Interviewer: The chemical problem is a surface where greasy side chains, charged groups and exposed backbone lie close together, each needing a different partner. The target is a bacterial pyridoxamine 5'-phosphate oxidase, and the binder is a 64-residue miniprotein.

Target sequence: MPFNKMNKWLNEEKELGVAVNSAVLATVSPQGIPHSRVVAIREIKEDSLIFFTQRKTRKVTDLLNNPAASMNFFLALQQRQIVMDGITELLTQEENSLYWNGLPRERQLRFSTYAPISGQPIQSLNELDKRKRELEELFRNKDIPMSDFYCGFRFIPKMFLFYSVGSITFSEVTKFTREKDFWSEQLYSP

Starting binder: SFGPLTIINHKGKELKVKKKSDGTYVAFQVLKELDEDGEEINVPIVFFLIKEELKENIADFLNS

Co-folded model of the target and the binder:
């Protein structure tokens, strides 16, 4: 099962010293132009990955227009990559709320500090510091409400590519493709 | 084999050295950074060592 192999590779990287918690996410604009960026992966479930993002960002515009996406885990210590092609789905507001409430307070504050200006020009980083302090005071001794910009996605892989560099041999590539009721597995040339 | 090689570097993080299962060595540190949405991510900075005897060269380089 490709999810078992992915979790094994991530755990091996963690045992060496890097708990990998982010992937490059590739999306496609309405005009067919590719865009990419690093996103934190909040959770790896049995058959999907969960990530959160600021609602007013280019990646959200892309995904709402075209749910096709690709993710790449780069495992630097073992010199491995896990590439996933698949589709995304928006999480429900109930799901967003559960994940929000599971965040440490500092993380809730940070997200809310970025929310209205994420991906937009600012005059200086002092504007972010000022906004953070304002929110800290506003919510002193109160729960921080879920931001209106807290936007979760479920990424559902349909293909995995496991790439491993051989230190003295050829690189190894294993591909998994989702069939109706099972995953097919094939060894590929790099 | 050998224990961690301690080097003071950018942001004060120690550089760690580990032996991989294939017998090669990797020197690295992990930075805590933010993605574009302000979510925390782990970012490794990695140096690959071909042979164990090269670890002192890395230490000398980083401390120069």
């Amino acid at each position: 099962m490709p999810f078992n192999k992915m979790n094994k590779w991530l755990n091996e990287e963690k045992e060496l010293g890097v708990a990998v918690n982010s992937a490059v996410l590739a999306t496609v604009s309405p005009q067919g132009i590719p865009h990419s960026r690093v996103v934190a992966i909040r959770e790896i479930k049995e058959d999907s990955l969960i990530f959160f993002t600021q609602r007013k960002t280019r990646k959200v515009t892309d995904l709402l227009n075209n749910p096709a996406a690709s993710m790449n885990f780069f495992l630097a210590l073992q010199q491995r990559q896990i590439v996933m092609d698949g589709i995304t789905e928006l999480l429900t507001q109930e799901e967003n709320s559960l994940y929000w409430n599971g965040l440490p307070r500092e993380r809730q504050l940070r997200f809310s500090t970025y929310a209205p200006i994420s991906g937009q020009p600012i005059q200086s980083l002092n504007e972010l510091d000022k906004r953070k302090r304002e929110l800290e005071e506003l919510f002193r001794n109160k729960d921080i409400p879920m931001s209106d910009f807290y936007c979760g996605f479920r990424f559902i892989p349909k293909m995995f590519l496991f790439y491993s560099v051989g230190s003295i041999t050829f690189s190894e590539v294993t591909k998994f493709t989702r069939e109706k009721d099972f995953w097919s597995e094939q060894l590929y040339s790099p | 084999s050998f224990g961690p090689l301690t080097i003071i570097n950018h942001k004060g993080k120690e550089l760690k050295v580990k032996k991989k299962s294939d017998g090669t060595y990797v020197a690295f540190q992990v930075l805590k950074e933010l993605d574009e949405d302000g979510e925390e991510i782990n970012v490794p900075i990695v140096f690959f060592l071909i042979k164990e005897e090269l670890k002192e060269n890395i230490a000398d380089f980083l401390n120069s």

Designer: The structures here are computed, and every change in binding is a prediction rather than a measurement. Each variant is built on, and compared with, the baseline, the best design so far.

Interviewer: Would D to F at position 35 strengthen the binder's predicted grip?

Designer: No, it weakens it greatly. In strand 3, the binder's D35 rests against target V39 and hydrogen-bonds to the backbone of A40. Phenylalanine touches V38 and V39 but cannot make that bond, and neighbouring binder residues E36 and D37 lose contacts too. The ring probably disturbs a closely fitted polar stretch.

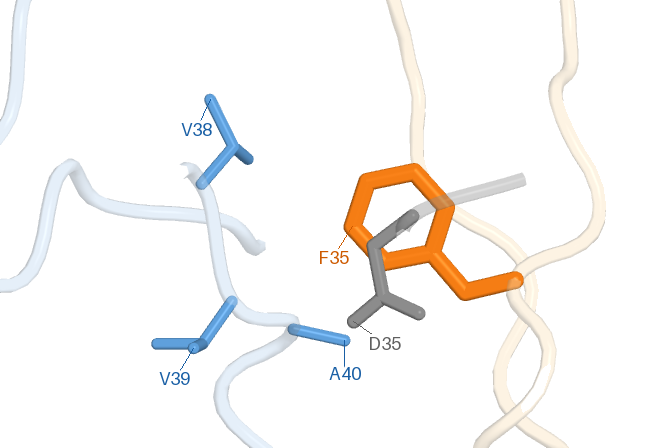
D to F at position 35 beside target V38, V39 and A40, with the old side chain gray, the new one orange and target residues blue. Here and below, any dashes link polar atoms that lie close in one sampled model; the description keeps to bonds found in a majority of the models.

Interviewer: Do K to G at position 20 and L to V at position 34 leave predicted binding intact?

Designer: No, they impair it badly. Glycine gives up the lysine's hydrogen bonds to target Q79 and the L77 backbone. Valine keeps the leucine's contact with target R110 and adds Y114, while binder D35 slips off V39. Either mutation could be responsible.

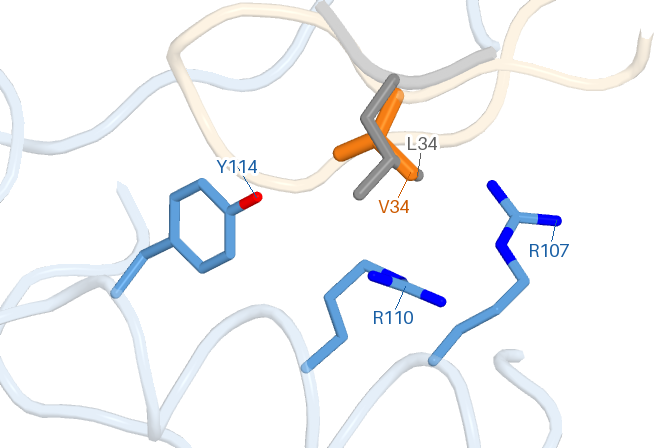
L to V at position 34, with target R107, R110 and Y114.

Interviewer: Is E to M at position 36 predicted to improve on the baseline?

Designer: No, it is a step backward. This loop glutamate lies against target R37 and forms a salt bridge with K59. Neutral methionine keeps only the R37 contact, and binder E40 loses its bridge to R110. That suggests the charge matters in these basic surroundings.

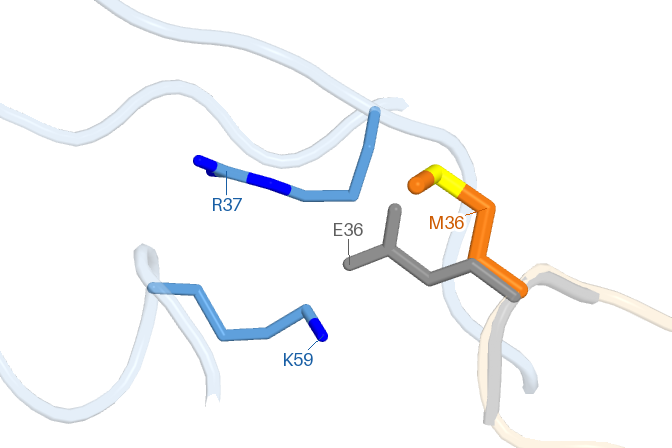
E to M at position 36, with target R37 and K59.

Interviewer: How does predicted binding shift, if at all, with F to Y at position 28 and I to L at position 41?

Designer: It shifts downward. Tyrosine keeps target V18 and L77, loses G17 and hydrogen-bonds to the L16 backbone. In strand 4, leucine keeps target A40 but trades S22 for V38, and binder D35 and N42 lose some packing. Even these conservative swaps alter the fit, though their effects cannot be separated.

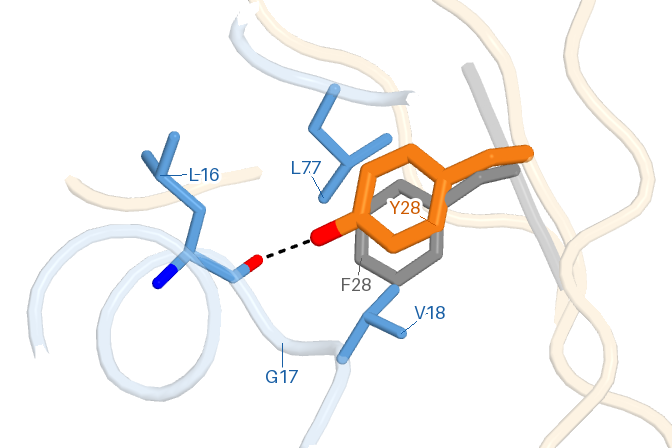
F to Y at position 28, with target L16, G17, V18 and L77.

Interviewer: How is modelled binding affected by P to L at position 44?

Designer: Very negatively. Leucine keeps the proline's contact with target V18 and adds L77, while binder K20, D22 and E39 lose contacts. Proline restricts the backbone, so it may hold strand 4 in a useful shape that extra packing cannot replace.

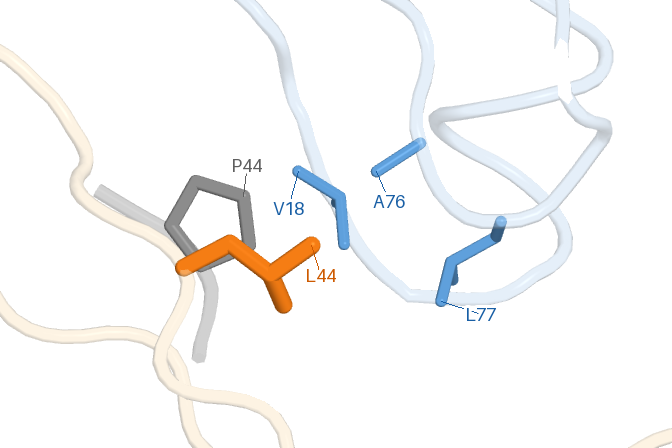
P to L at position 44, with target V18, A76 and L77.

Interviewer: Would D to Y at position 22 with F to L at position 28 tighten the computed grip?

Designer: No, it comes out far weaker. In the baseline, binder D22 hydrogen-bonds to target S167, and F28 covers G17, V18 and L77. The variant cannot be placed reliably on the target, so there are no new contacts to interpret.

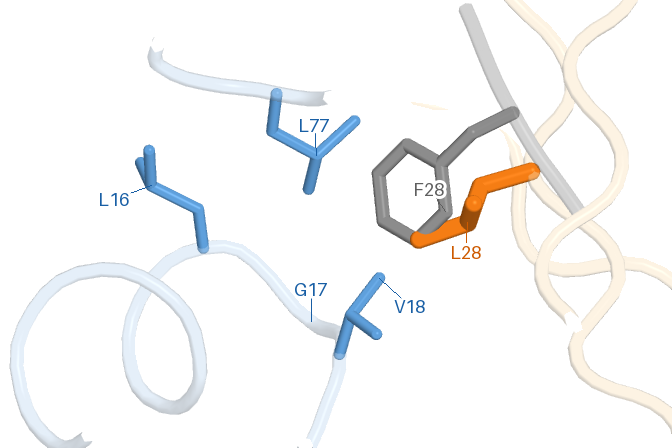
F to L at position 28, with target L16, G17, V18 and L77.

Interviewer: Is binding expected to survive K to S at position 20 and E to G at position 40?

Designer: No, it suffers severely. Serine makes no lasting contact where lysine reached target L77 and Q79. Glycine's backbone bonds to target N21, but the glutamate's packing against R107 and R110 goes, along with its salt bridge to R110. Losing that charge pair is plausibly part of the cost.

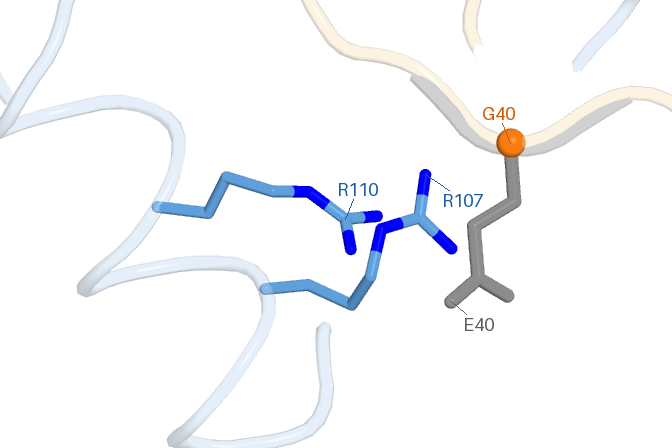
E to G at position 40, with target R107 and R110.

Interviewer: Do the predictions rate K to Q at position 18 with I to K at position 41 an improvement?

Designer: No, a long step backward. Glutamine exchanges packing on target L16 for a bond to its backbone. The new lysine leaves the isoleucine's place against target S22 and A40 and touches V38. A charge may suit that spot poorly, but the pair leaves this unproven.

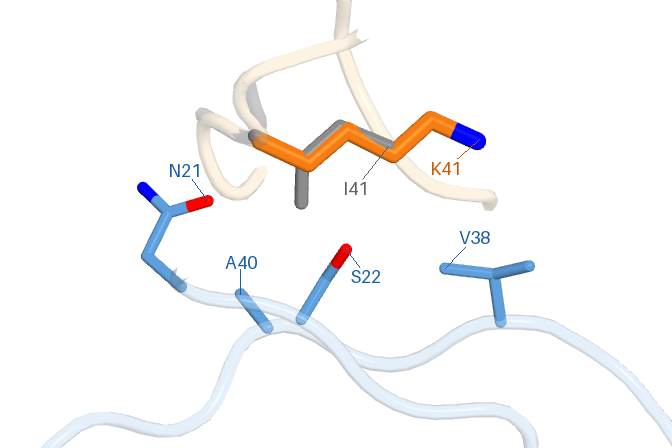
I to K at position 41, with target N21, S22, V38 and A40.

Interviewer: Which way does computed binding move with F to M at position 28?

Designer: Sharply downward, and no dependable bound arrangement emerges. This mutation comes alone, so it implicates position 28 directly. Methionine is greasy but flexible, and I infer that target G17, V18 and L77 favor the flat phenyl ring.

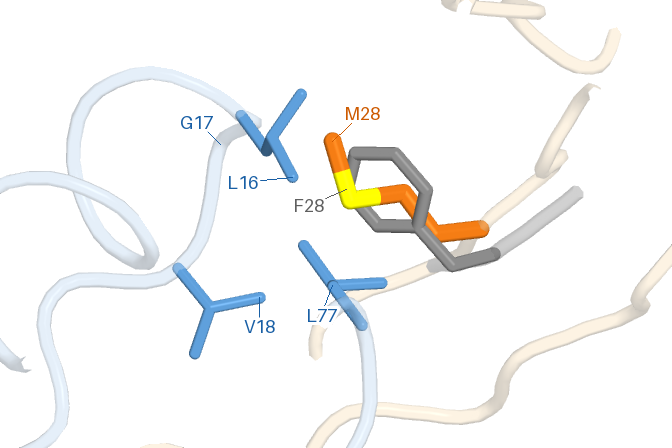
F to M at position 28, with target L16, G17, V18 and L77.

Interviewer: What do K to L at position 20 and D to F at position 37 do to predicted binding?

Designer: They harm it greatly. Leucine swaps the lysine's hydrogen bonds for contact with target L16. The loop's D37 hydrogen-bonds to target T53 and Q54 and pairs with K59, whereas phenylalanine abandons them for F111. Binder D35 also loses its hold. Dismantling that polar network is a likely cause, though it is not isolated.

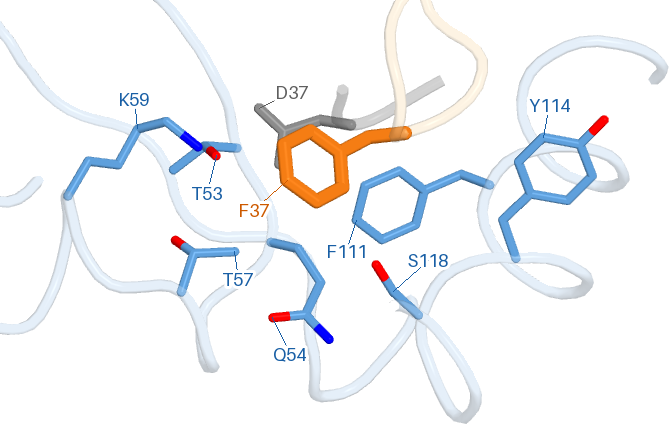
D to F at position 37, with target T53, Q54, T57, K59, F111, Y114 and S118.

Interviewer: Would V to F at position 30 and N to D at position 42 strengthen the modelled grip?

Designer: No, they weaken it drastically, leaving the binder's placement uncertain. Binder V30 only grazes target G17 and V18, while N42 bonds to N21 and the A19 backbone. Aspartate lacks asparagine's side-chain hydrogen-bond donor, and phenylalanine might crowd the site, but both explanations are guesses.

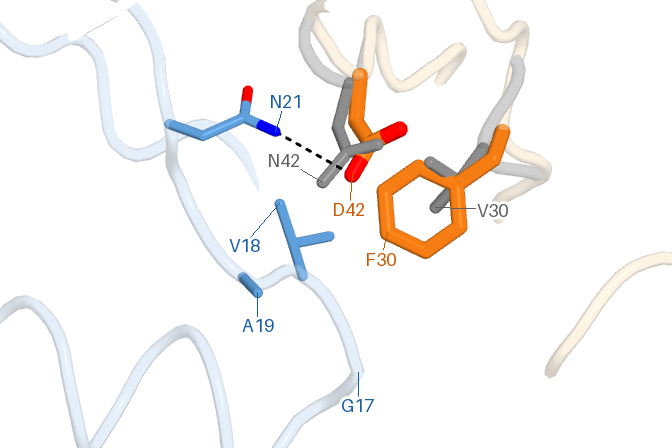
N to D at position 42 and V to F at position 30, with target G17, V18, A19 and N21.

Interviewer: Does K to Y at position 18 leave predicted binding intact?

Designer: Yes, and it improves it, so this becomes the baseline. In strand 2, lysine simply leans on target L16. Tyrosine both packs there and hydrogen-bonds to its backbone, which probably explains the gain, and binder F2 now reaches L77. Binder K20, D22 and E39 lose the same contacts as with leucine at 44, so those losses alone seem unlikely to explain that earlier drop.

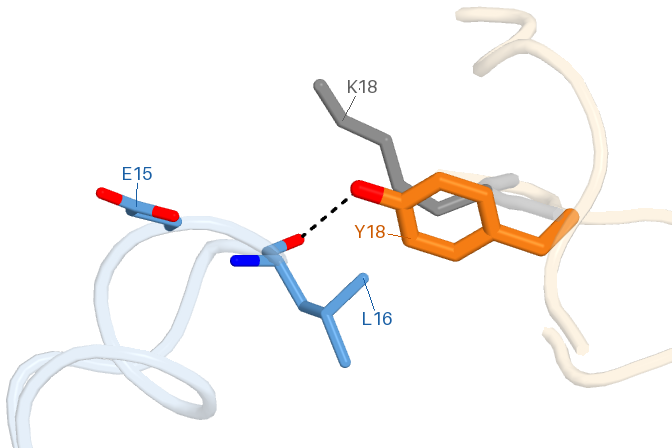
K to Y at position 18, with target E15 and L16.

Interviewer: Is S to D at position 1 a predicted improvement?

Designer: No, it is roughly equal and is not kept. Neither residue stays in touch with the target from this end of the chain.

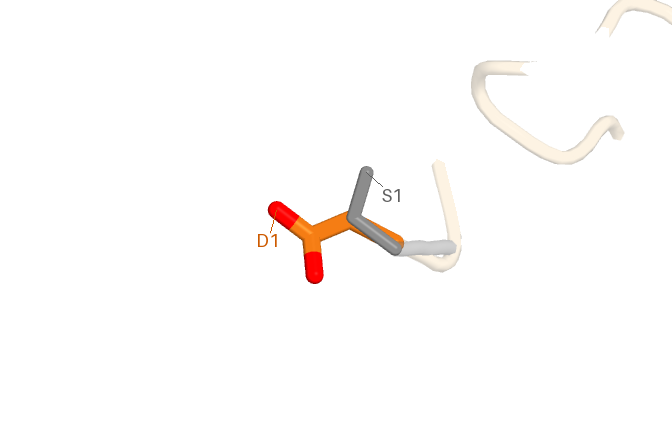
S to D at position 1, with no target residue near enough to draw.

Interviewer: How does expected binding shift with P to R at position 44 and F to L at position 48?

Designer: Steeply downward. Arginine keeps target V18 and bonds to the F74 backbone, but leucine loses the phenylalanine's contact with Q79, and binder V46 leaves L77. This fits a structural role for the proline, although the lost ring may contribute.

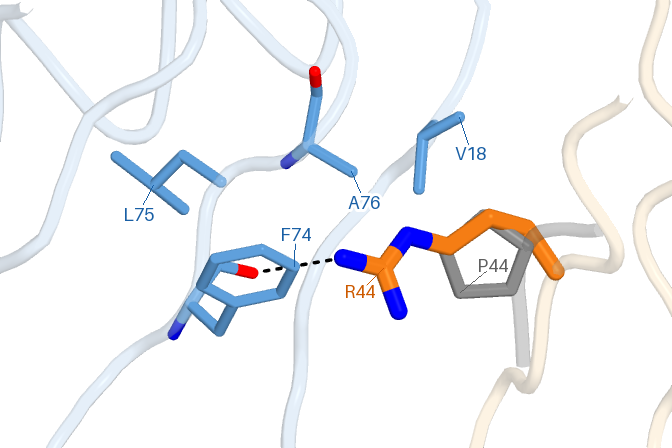
P to R at position 44, with target V18, F74, L75 and A76.

Interviewer: How is predicted binding affected by I to T at position 50 and N to K at position 63?

Designer: Positively, and both join the baseline. Neither the loop position 50 nor the helix position 63 holds contact with the target, before or after. Binder V46 gains target A76 and F2 loses L77, but the contacts do not really explain the gain or assign it to either mutation.

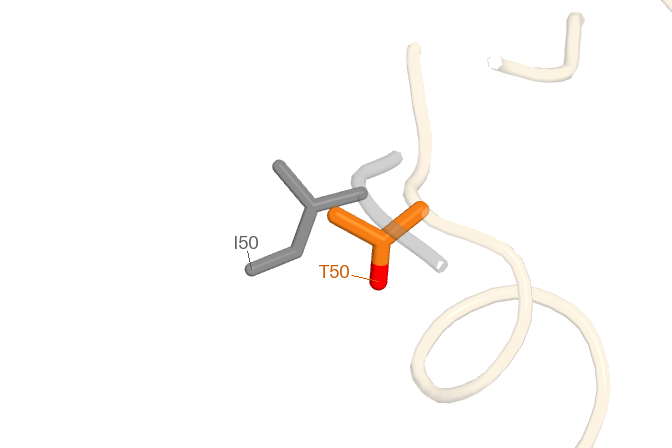
I to T at position 50, with no target residue near enough to draw.

Interviewer: Would Y to R at position 18 and K to R at position 20 strengthen the computed grip?

Designer: No, it stays roughly where it was, and the baseline stands. R18 packs on target L16 and bonds to the backbones of E15 and L16, so it seems to do the tyrosine's job. R20 bonds to target Q79, which the lysine by now only brushes, with no evident benefit.

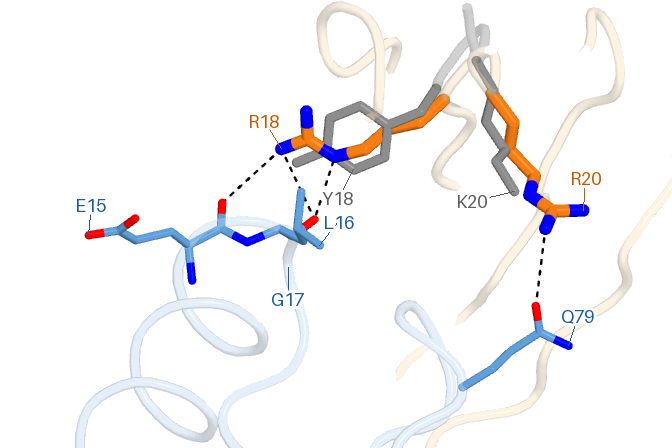
Y to R at position 18 and K to R at position 20, with target E15, L16, G17 and Q79.

Interviewer: Does K to R at position 20 alone leave modelled binding intact?

Designer: Yes, essentially untouched, and lysine stays. Both long, positive side chains merely skim target Q79.

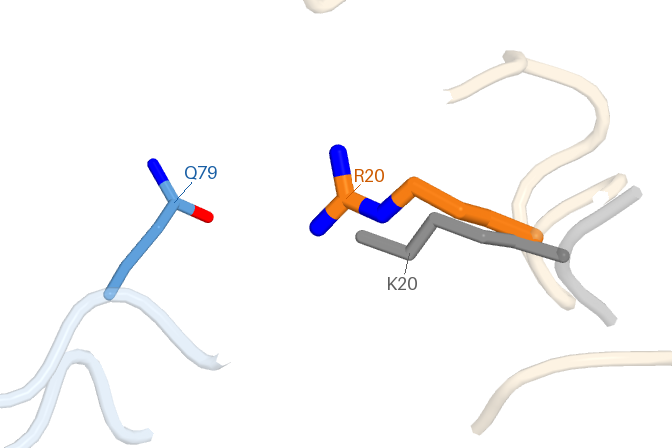
K to R at position 20, with target Q79.

Interviewer: Which design comes out best?

Designer: The one carrying K to Y at position 18, I to T at position 50 and N to K at position 63. It is predicted to bind far better than the start, with a confidently modelled interface.

Final binder: SFGPLTIINHKGKELKVYKKSDGTYVAFQVLKELDEDGEEINVPIVFFLTKEELKENIADFLKS

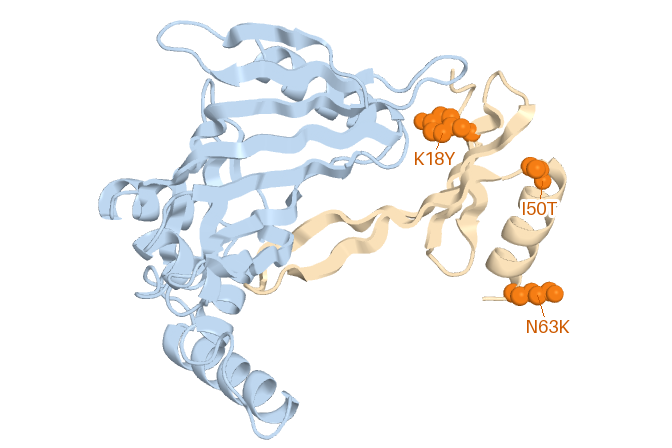
The final complex, with the target pale blue, the binder pale orange and the side chains changed from the start as orange spheres.

Interviewer: What does this target want from a binder?

Designer: The predictions favor an acidic stretch beside a closely fitted greasy patch. Binder D35 bonds to the target's A40 backbone, E36 and D37 pair with K59, and E40 pairs with R110. Binder F28, P44 and V46 cover the patch around target V18 and L77. Position 18 appears to want a side chain that both packs on target L16 and bonds to its backbone, as tyrosine and arginine do.

The evidence for keeping D35, E36, F28 and P44 comes from single mutations. That for D37, E40, I41, N42 and F48 comes from pairs and is less certain. The predictions favor avoiding greasy replacements for the acids and preserving the ring at 28 and the proline at 44, even when a substitute offers an extra contact.